# Substitutions in an antibody Fv against an OmpA-like domain

The target is an OmpA-like domain-containing protein from Alphaproteobacteria.

Target sequence: MSYMALFAAGSPQLIGDGQVKAAANAFLGKSCNGICRGEWPGQVFVMTHTDSVEASRNGMALSRMRAQSVKRMLVEMGVPEDRVVTLTFTDQKPLAKNAPAETNRRVEISFQVPRN

Starting Fv, with heavy (HC) and light (LC) chains each numbered sequentially: VH: QVQLVQSGGGVVQPRRSLRLSCAASGFTFIDYVMHWVRQAPGKGLEWVAVISQDGSLKYYADSVKGRFTVSRDNSKNTLYLQMNSLRAEDTSVYYCARLVLYYDPEKGNYGVLLTWGQGTLVTVSS VL: QPVLTQPPSASGSPGQRVTISCSGSSSNIGSHTVNWYQQLPGTAPKLLIYSNDDRPSGVPDRFSGSKSGTSASLAISGLQSEDEAVYYCAASDSIPFLRVVFGGGTKLTVL

Predicted complex (target, then binder):
Amino acid sequence: MSYMALFAAGSPQLIGDGQVKAAANAFLGKSCNGICRGEWPGQVFVMTHTDSVEASRNGMALSRMRAQSVKRMLVEMGVPEDRVVTLTFTDQKPLAKNAPAETNRRVEISFQVPRN
Amino acid sequence: QVQLVQSGGGVVQPRRSLRLSCAASGFTFIDYVMHWVRQAPGKGLEWVAVISQDGSLKYYADSVKGRFTVSRDNSKNTLYLQMNSLRAEDTSVYYCARLVLYYDPEKGNYGVLLTWGQGTLVTVSS
Amino acid sequence: QPVLTQPPSASGSPGQRVTISCSGSSSNIGSHTVNWYQQLPGTAPKLLIYSNDDRPSGVPDRFSGSKSGTSASLAISGLQSEDEAVYYCAASDSIPFLRVVFGGGTKLTVL
Repeated sequence: MSYMALFAAGSPQLIGDGQVKAAANAFLGKSCNGICRGEWPGQVFVMTHTDSVEASRNGMALSRMRAQSVKRMLVEMGVPEDRVVTLTFTDQKPLAKNAPAETNRRVEISFQVPRN
Repeated sequence: QVQLVQSGGGVVQPRRSLRLSCAASGFTFIDYVMHWVRQAPGKGLEWVAVISQDGSLKYYADSVKGRFTVSRDNSKNTLYLQMNSLRAEDTSVYYCARLVLYYDPEKGNYGVLLTWGQGTLVTVSS
Repeated sequence: QPVLTQPPSASGSPGQRVTISCSGSSSNIGSHTVNWYQQLPGTAPKLLIYSNDDRPSGVPDRFSGSKSGTSASLAISGLQSEDEAVYYCAASDSIPFLRVVFGGGTKLTVL
């Protein structure tokens, strides 16, 4: 299961929280049309990114703040805190001299479907 | 300059314990996922453990589960591996390594073991 | 038991081209990018190729990588004596990007 939401420029504030709420409900088995009920897996991965301007100014600090903001929202909706794993990403390639690829201001939320 | 400096290895008897340390410098330690990888003498690389940036996630190879614990102290920029109930087959050079998580529009999300420590030898011998 | 399969050895004469194969499964190479590491005798591994086919700064362009399906390949053209090393492929496996699996390593001999 994979969900995606966007952030305001230079901010940990989500533009819209509908996908984050959908992820929480799916994880908790509230909206999976019965397929995911009561058997959803152990961990939710919250993966955050920045655009290239944000990366050059704040490095990964903004990405960490975004991850914590989404984590707090999931926990407030009832997802156990110890089941939420945050991961922060960079748009700068290792050791390469290439210009950074443009990166979206976004979060990706994923977890495994129990039966598969 | 980016560096991982390891310490804590040595010769130890079976069923005893040892703690390895990996001190980071030249980069913001909390930004990176950290790994332990080992190499038995004359053998290939074997992944051992991973710890996420804030320590919220830890995974282990089946061969060490229940015996080894990975941890990190982000205030000291140091990664640890606590090795309990040591066995002869744990004899290896142990490397710490920095995983960098990247995004590329064409290839998606991926990780790279970018920086490796110098390695420390652990010999488990009766 | 390495998760990814590599030939245990490879060889070539100076100036020749050698390829090293790496075979995995849908949970690793099939779903994730492949990195290659070079290990010179008595040293720690060093990143050689990342993201299937990208070279870090300082790696000569005679090293190249590719990926197709659940398999990957490292090519070394214009072999030089200093290329004598063990080469490992690696990929993430299953859970997002955090578990790394290695090939068994290929010992390259320059004749």

All structures and binding outcomes here are computed predictions, with no measurements behind them.

## 1. HC D54E and HC Y102N

HC Asp54 hydrogen-bonds to target Thr86, while HC Tyr102 rests against target Thr90 and Lys93. The predicted verdict on these substitutions is stabilizing for binding, and the variant becomes the working design.

HC Glu54 hydrogen-bonds to target Gln68 and forms a salt bridge with target Lys71, probably through its longer reach. HC Asn102 keeps the Thr90 contact, while HC Tyr59 loses its bond to target Gln43. Either substitution could supply the gain.

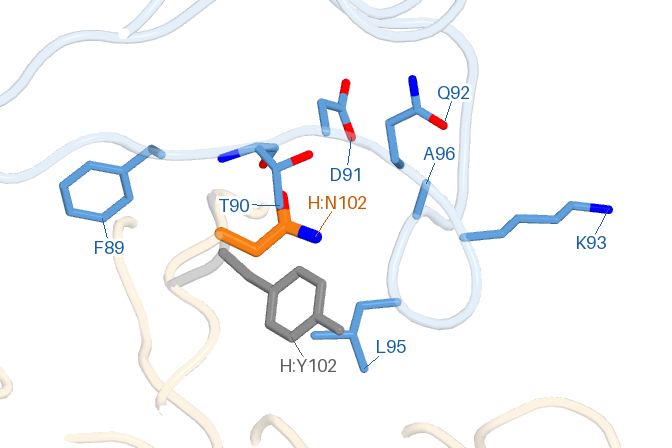
HC Y102N near target Thr90, Asp91 and Lys93, with the old side chain gray, the new one orange and target residues blue. Here and below, any dashes link polar atoms that lie close in one sampled model; only those that persist from model to model count as bonds in the text.

## 2. HC K107L and HC V112N

HC Lys107 lies near the like-charged target Lys97, and HC Val112 contacts target Leu95. Predicted affinity, with the working design as reference, decreases sharply.

No reliable bound structure emerges. Placing a polar amide beside leucine may cost more than relieving the repulsion gains.

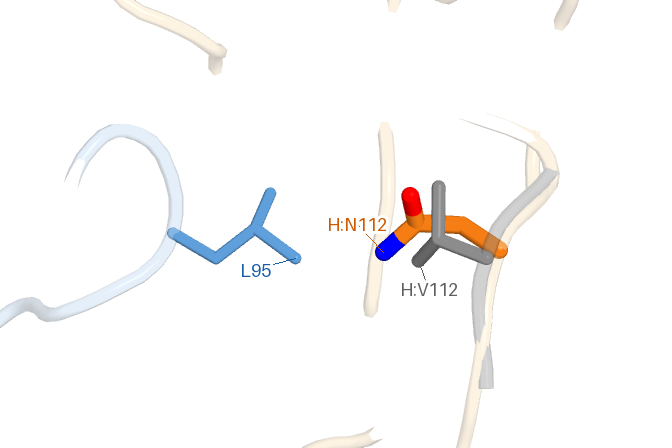
HC V112N beside target Leu95, overlaid on the earlier pose.

## 3. HC T28W and HC Q53E

HC Thr28 grazes target Arg64, and HC Gln53 hydrogen-bonds to target Thr88. One would expect this variant to bind far more weakly than the working design.

Its placement is uncertain. Glutamate cannot donate hydrogen bonds as glutamine does, though tryptophan's bulk could equally be responsible.

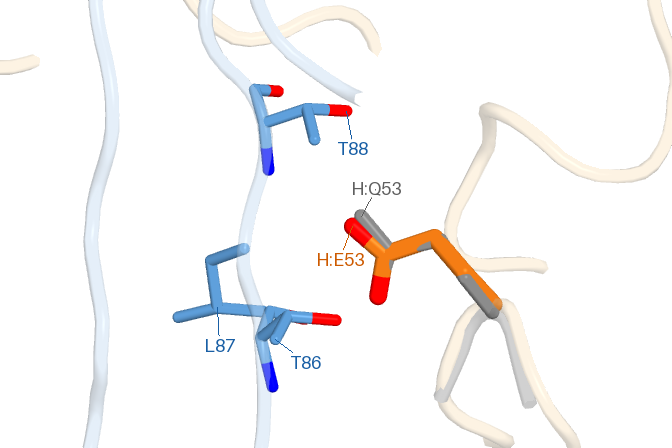
HC Q53E near target Thr86, Leu87 and Thr88, overlaid on the earlier pose.

## 4. HC Q53L and HC L101F

HC Gln53 bonds to target Thr88. HC Leu101 nestles against target Leu87 and Phe89, pairing its backbone with that of target Thr90. Relative to the working design, the modelled variant probably binds much worse.

The complex is poorly defined. Leucine cannot replace glutamine's side-chain hydrogen bond, and phenylalanine may crowd the target strand.

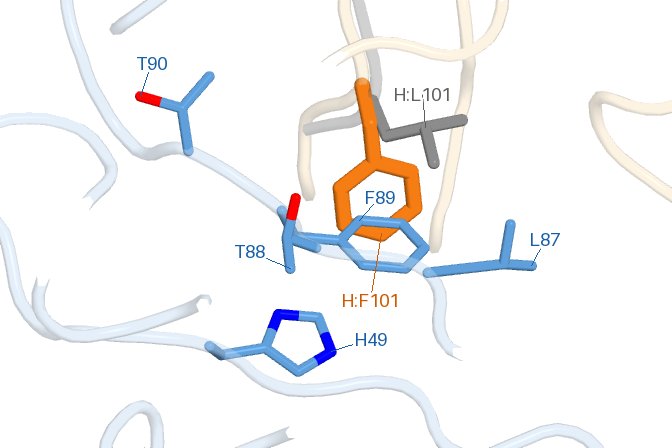
HC L101F near target Leu87, Phe89 and Thr90, overlaid on the earlier pose.

## 5. HC L101F and LC P56Q

HC Leu101 lies along target Leu87 and Phe89, whereas LC Pro56 has no persistent contact. The computed interaction suffers greatly.

Again no dependable structure results. The recurrence of HC L101F suggests that a ring fits poorly here, although neither variant isolates it.

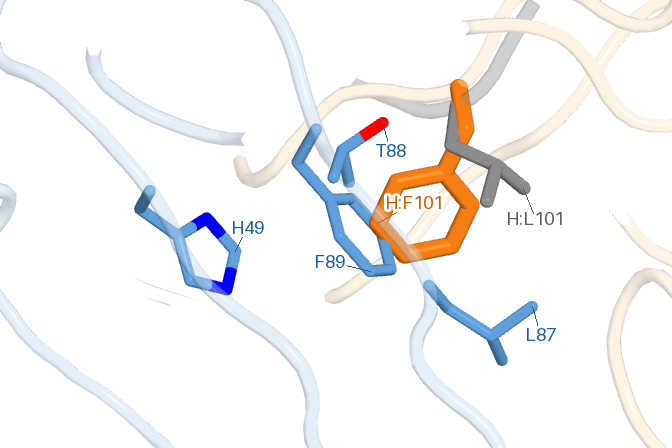
HC L101F near target His49, Leu87 and Phe89, overlaid on the earlier pose.

## 6. HC L101G and HC N102V

HC Leu101 covers target Leu87 and Phe89, and HC Asn102 touches target Thr90. The pair is a large predicted loss for binding.

The Fv cannot be placed reliably. Glycine removes a hydrophobic side chain and adds flexibility, which may loosen the backbone pairing; valine's share is unknown.

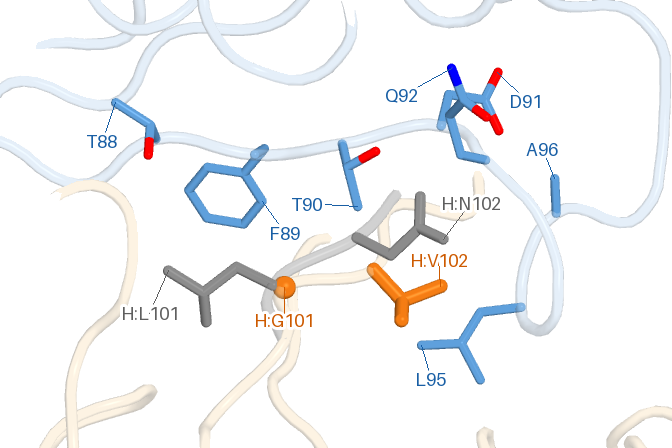
HC L101G and HC N102V near target Phe89 and Thr90, overlaid on the earlier pose.

## 7. HC N102F and HC N109E

HC Asn102 touches target Thr90, while HC Asn109 contacts target Phe89 and hydrogen-bonds to target Glu108. The computed verdict is strongly destabilizing for binding.

No convincing binding mode appears. Repulsion between HC Glu109 and target Glu108 is a plausible cause, as is phenylalanine's bulk.

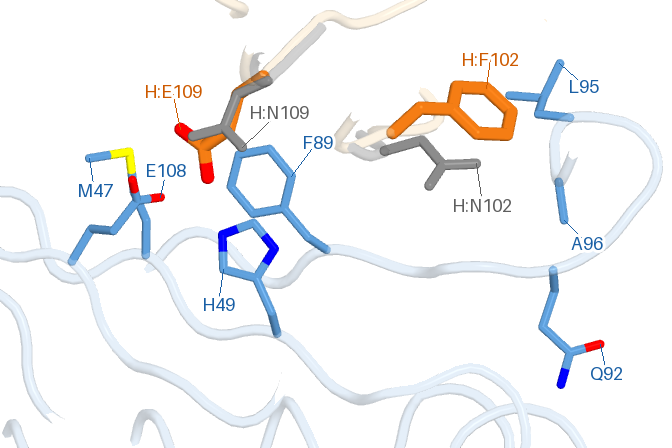
HC N102F and HC N109E near target Phe89, Gln92 and Glu108, overlaid on the earlier pose.

## 8. HC S56N and LC S94N

HC Ser56 only brushes target Val84 and Val85, and LC Ser94 has no regular target partner. Predicted affinity increases greatly, and both substitutions enter the working design.

HC Asn56 hydrogen-bonds to the backbone of target Asp82 and Val84, while LC Asn94 meets target Arg115. At both sites, asparagine seems to span a gap that serine cannot.

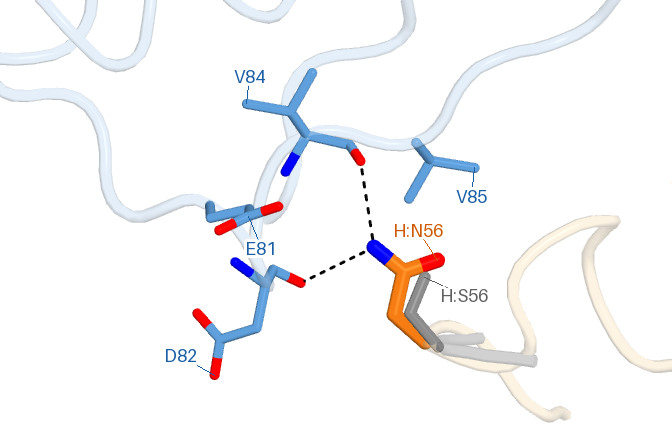
HC S56N near target Asp82, Val84 and Val85.

## 9. HC V100L and LC R99E

HC Val100 sits against target Leu95, while LC Arg99 makes no lasting contact. One would expect much weaker binding than with the working design.

HC Leu100 merely skims target Thr90. Despite new contacts elsewhere, LC Tyr50 releases target Leu95, and HC Gln53 loses its bond to the target Thr88 backbone. Altered branching or the charge reversal may disturb the loops.

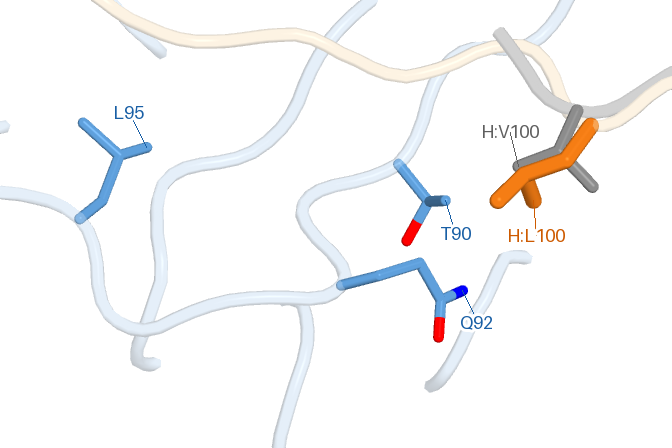
HC V100L near target Thr90, Gln92 and Leu95.

## 10. HC E54D and LC P56G

HC Glu54 engages target Gln68 and Lys71, and LC Pro56 grazes target Pro94. Relative to the working design, the variant is predicted to bind far worse.

HC Asp54 keeps the salt bridge but loses target Gln68. HC Gln53 lets go of the target Thr88 backbone, and HC Asn56 switches from target Asp82 to Glu81. Shorter reach may unsettle this loop, though glycine's flexibility could also matter.

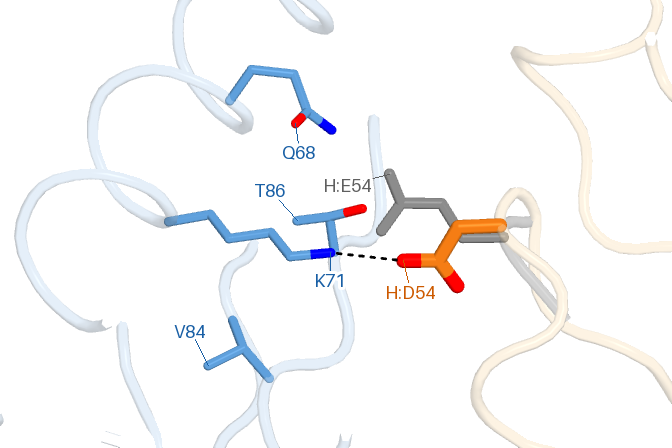
HC E54D near target Gln68, Lys71 and Thr86.

## 11. HC F29L and HC S52T

HC Phe29 has no consistent target contact, and HC Ser52 scarcely reaches target Val85. The modelled interaction benefits, and this variant becomes the working design.

HC Thr52 now presses against target Val85, plausibly through its added methyl group, although LC Tyr50 loses a bond to the target Leu95 backbone. Any contribution from HC Leu29 appears indirect.

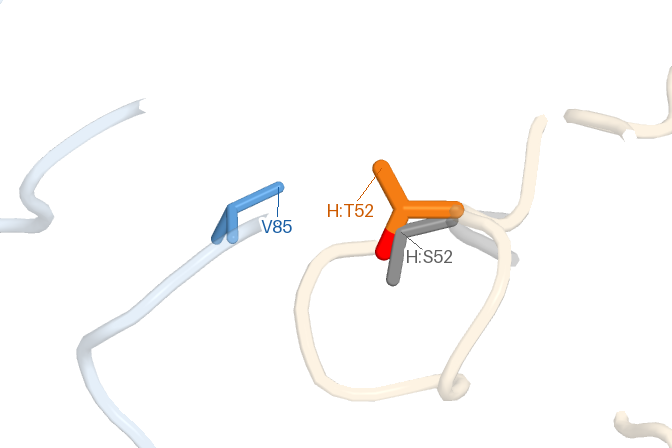
HC S52T beside target Val85.

## 12. HC V100I and HC Y110I

HC Val100 lightly touches target Gln92 and Leu95, and HC Tyr110 brushes target Phe89 and Leu95. The pair is predicted to be roughly binding-neutral and is not carried forward.

HC Ile100 fits more closely against the same partners, while HC Ile110 remains peripheral. Isoleucine may be tolerated at HC position 100 because, like valine, it is hydrophobic and beta-branched.

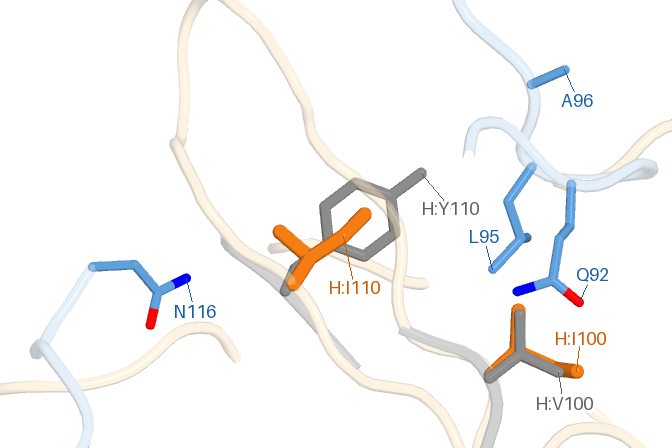
HC V100I and HC Y110I near target Gln92, Leu95 and Asn116.

## 13. HC N102F and HC V112G

In the working design, HC Asn102 now hydrogen-bonds to target Asp91, and HC Val112 grazes target Leu95. The predicted verdict is heavily destabilizing for binding.

The Fv shifts: HC Phe102 lies against target Thr90 and Gln92, and HC Gly112 has no stable contact. LC contacts with target Pro94 and Leu95 disappear. These losses, with the Asp91 bond, apparently outweigh gains such as a salt bridge from HC Asp104 to target Lys93.

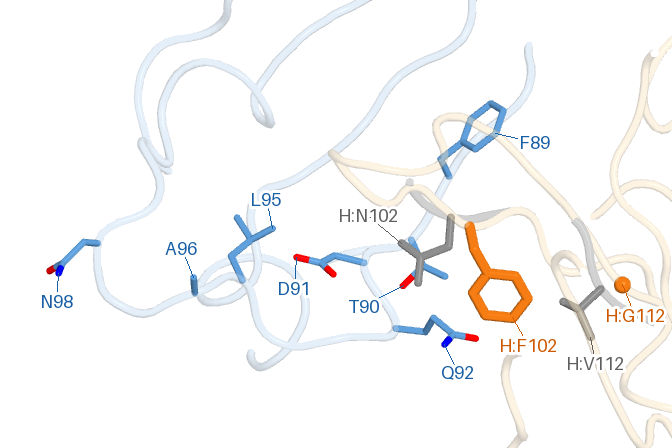
HC N102F and HC V112G near target Thr90, Asp91, Gln92 and Leu95.

## 14. HC D31N and LC P96L

HC Asp31 contacts target Met60, forms a salt bridge with target Arg64 and bonds through its backbone to target Thr88. LC Pro96 lacks a steady partner. Computed affinity decreases steeply.

The bound arrangement is unresolved. Neutralizing aspartate probably weakens the attraction to arginine, though replacing proline may also reshape the LC loop.

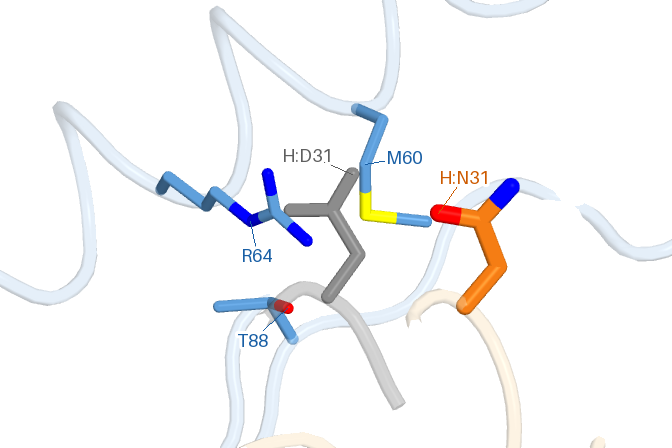
HC D31N near target Met60, Arg64 and Thr88.

## 15. HC V100T and LC H32L

HC Val100 skims target Gln92 and Leu95, while LC His32 has no sustained contact. One would expect this variant to bind much more weakly than the working design.

Neither new residue engages the target steadily, and HC Gln53, Asn56 and Leu101 lose hydrogen bonds to its backbone. Threonine's polarity might disturb loop packing, but local contacts do not explain these scattered losses.

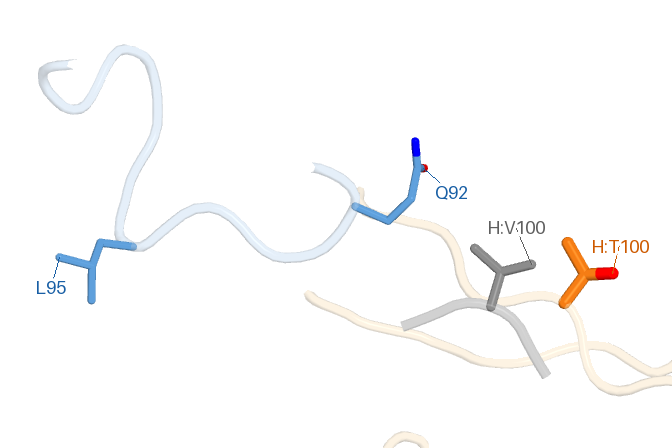
HC V100T near target Gln92 and Leu95.

## 16. HC L101I and HC Y103P

HC Leu101 holds target Leu87, Phe89 and Thr90, and HC Tyr103 leans on target His49. The pair is a large computed loss for binding.

No trustworthy complex results. Proline removes an aromatic ring and a backbone donor, while isoleucine moves the branch point; either could spoil the fit along the strand.

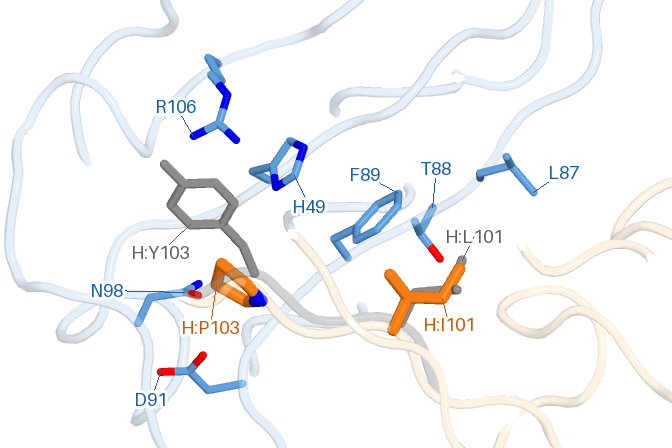
HC L101I and HC Y103P near target His49, Leu87 and Phe89, overlaid on the earlier pose.

## What this target wants from a binder

The best design is variant 11, which carries HC F29L, S52T, D54E, S56N and Y102N together with LC S94N. Its modelled interface is confident, and it is predicted to bind far better than the starting Fv.

Final sequence: VH: QVQLVQSGGGVVQPRRSLRLSCAASGFTLIDYVMHWVRQAPGKGLEWVAVITQEGNLKYYADSVKGRFTVSRDNSKNTLYLQMNSLRAEDTSVYYCARLVLNYDPEKGNYGVLLTWGQGTLVTVSS VL: QPVLTQPPSASGSPGQRVTISCSGSSSNIGSHTVNWYQQLPGTAPKLLIYSNDDRPSGVPDRFSGSKSGTSASLAISGLQSEDEAVYYCAASDNIPFLRVVFGGGTKLTVL

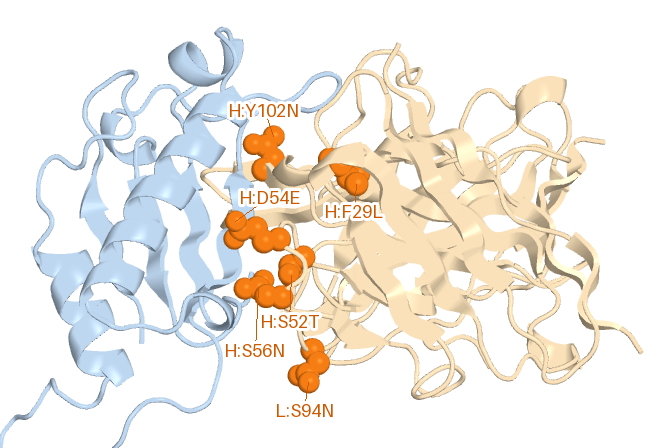
The whole final complex, with the target pale blue, the binder pale orange and side chains that differ from the start as orange spheres.

Because the substitutions come in pairs, individual preferences remain inferences. Along the target strand from Leu87 to Phe89, the predictions favor hydrophobic HC Leu101, backbone-paired with target Thr90 and supported by LC Phe97. Nearby, they favor aromatic HC Tyr103 against target His49 and valine or isoleucine at HC position 100.

Around this core, they favor neutral amides that hydrogen-bond to the target: HC Gln53 to Thr88, HC Asn56 to the Asp82 and Val84 backbone, HC Asn102 to Asp91, HC Asn109 to Glu108, and LC Asn94 to Arg115. Acidic HC Asp31 and Glu54 complement target Arg64 and Lys71, while HC Thr52 suits target Val85.

The predictions disfavor variants that reshape HC Leu101, neutralize HC Asp31, shorten HC Glu54, place an acid beside target Glu108 or strip hydrophobic contact from target Leu95.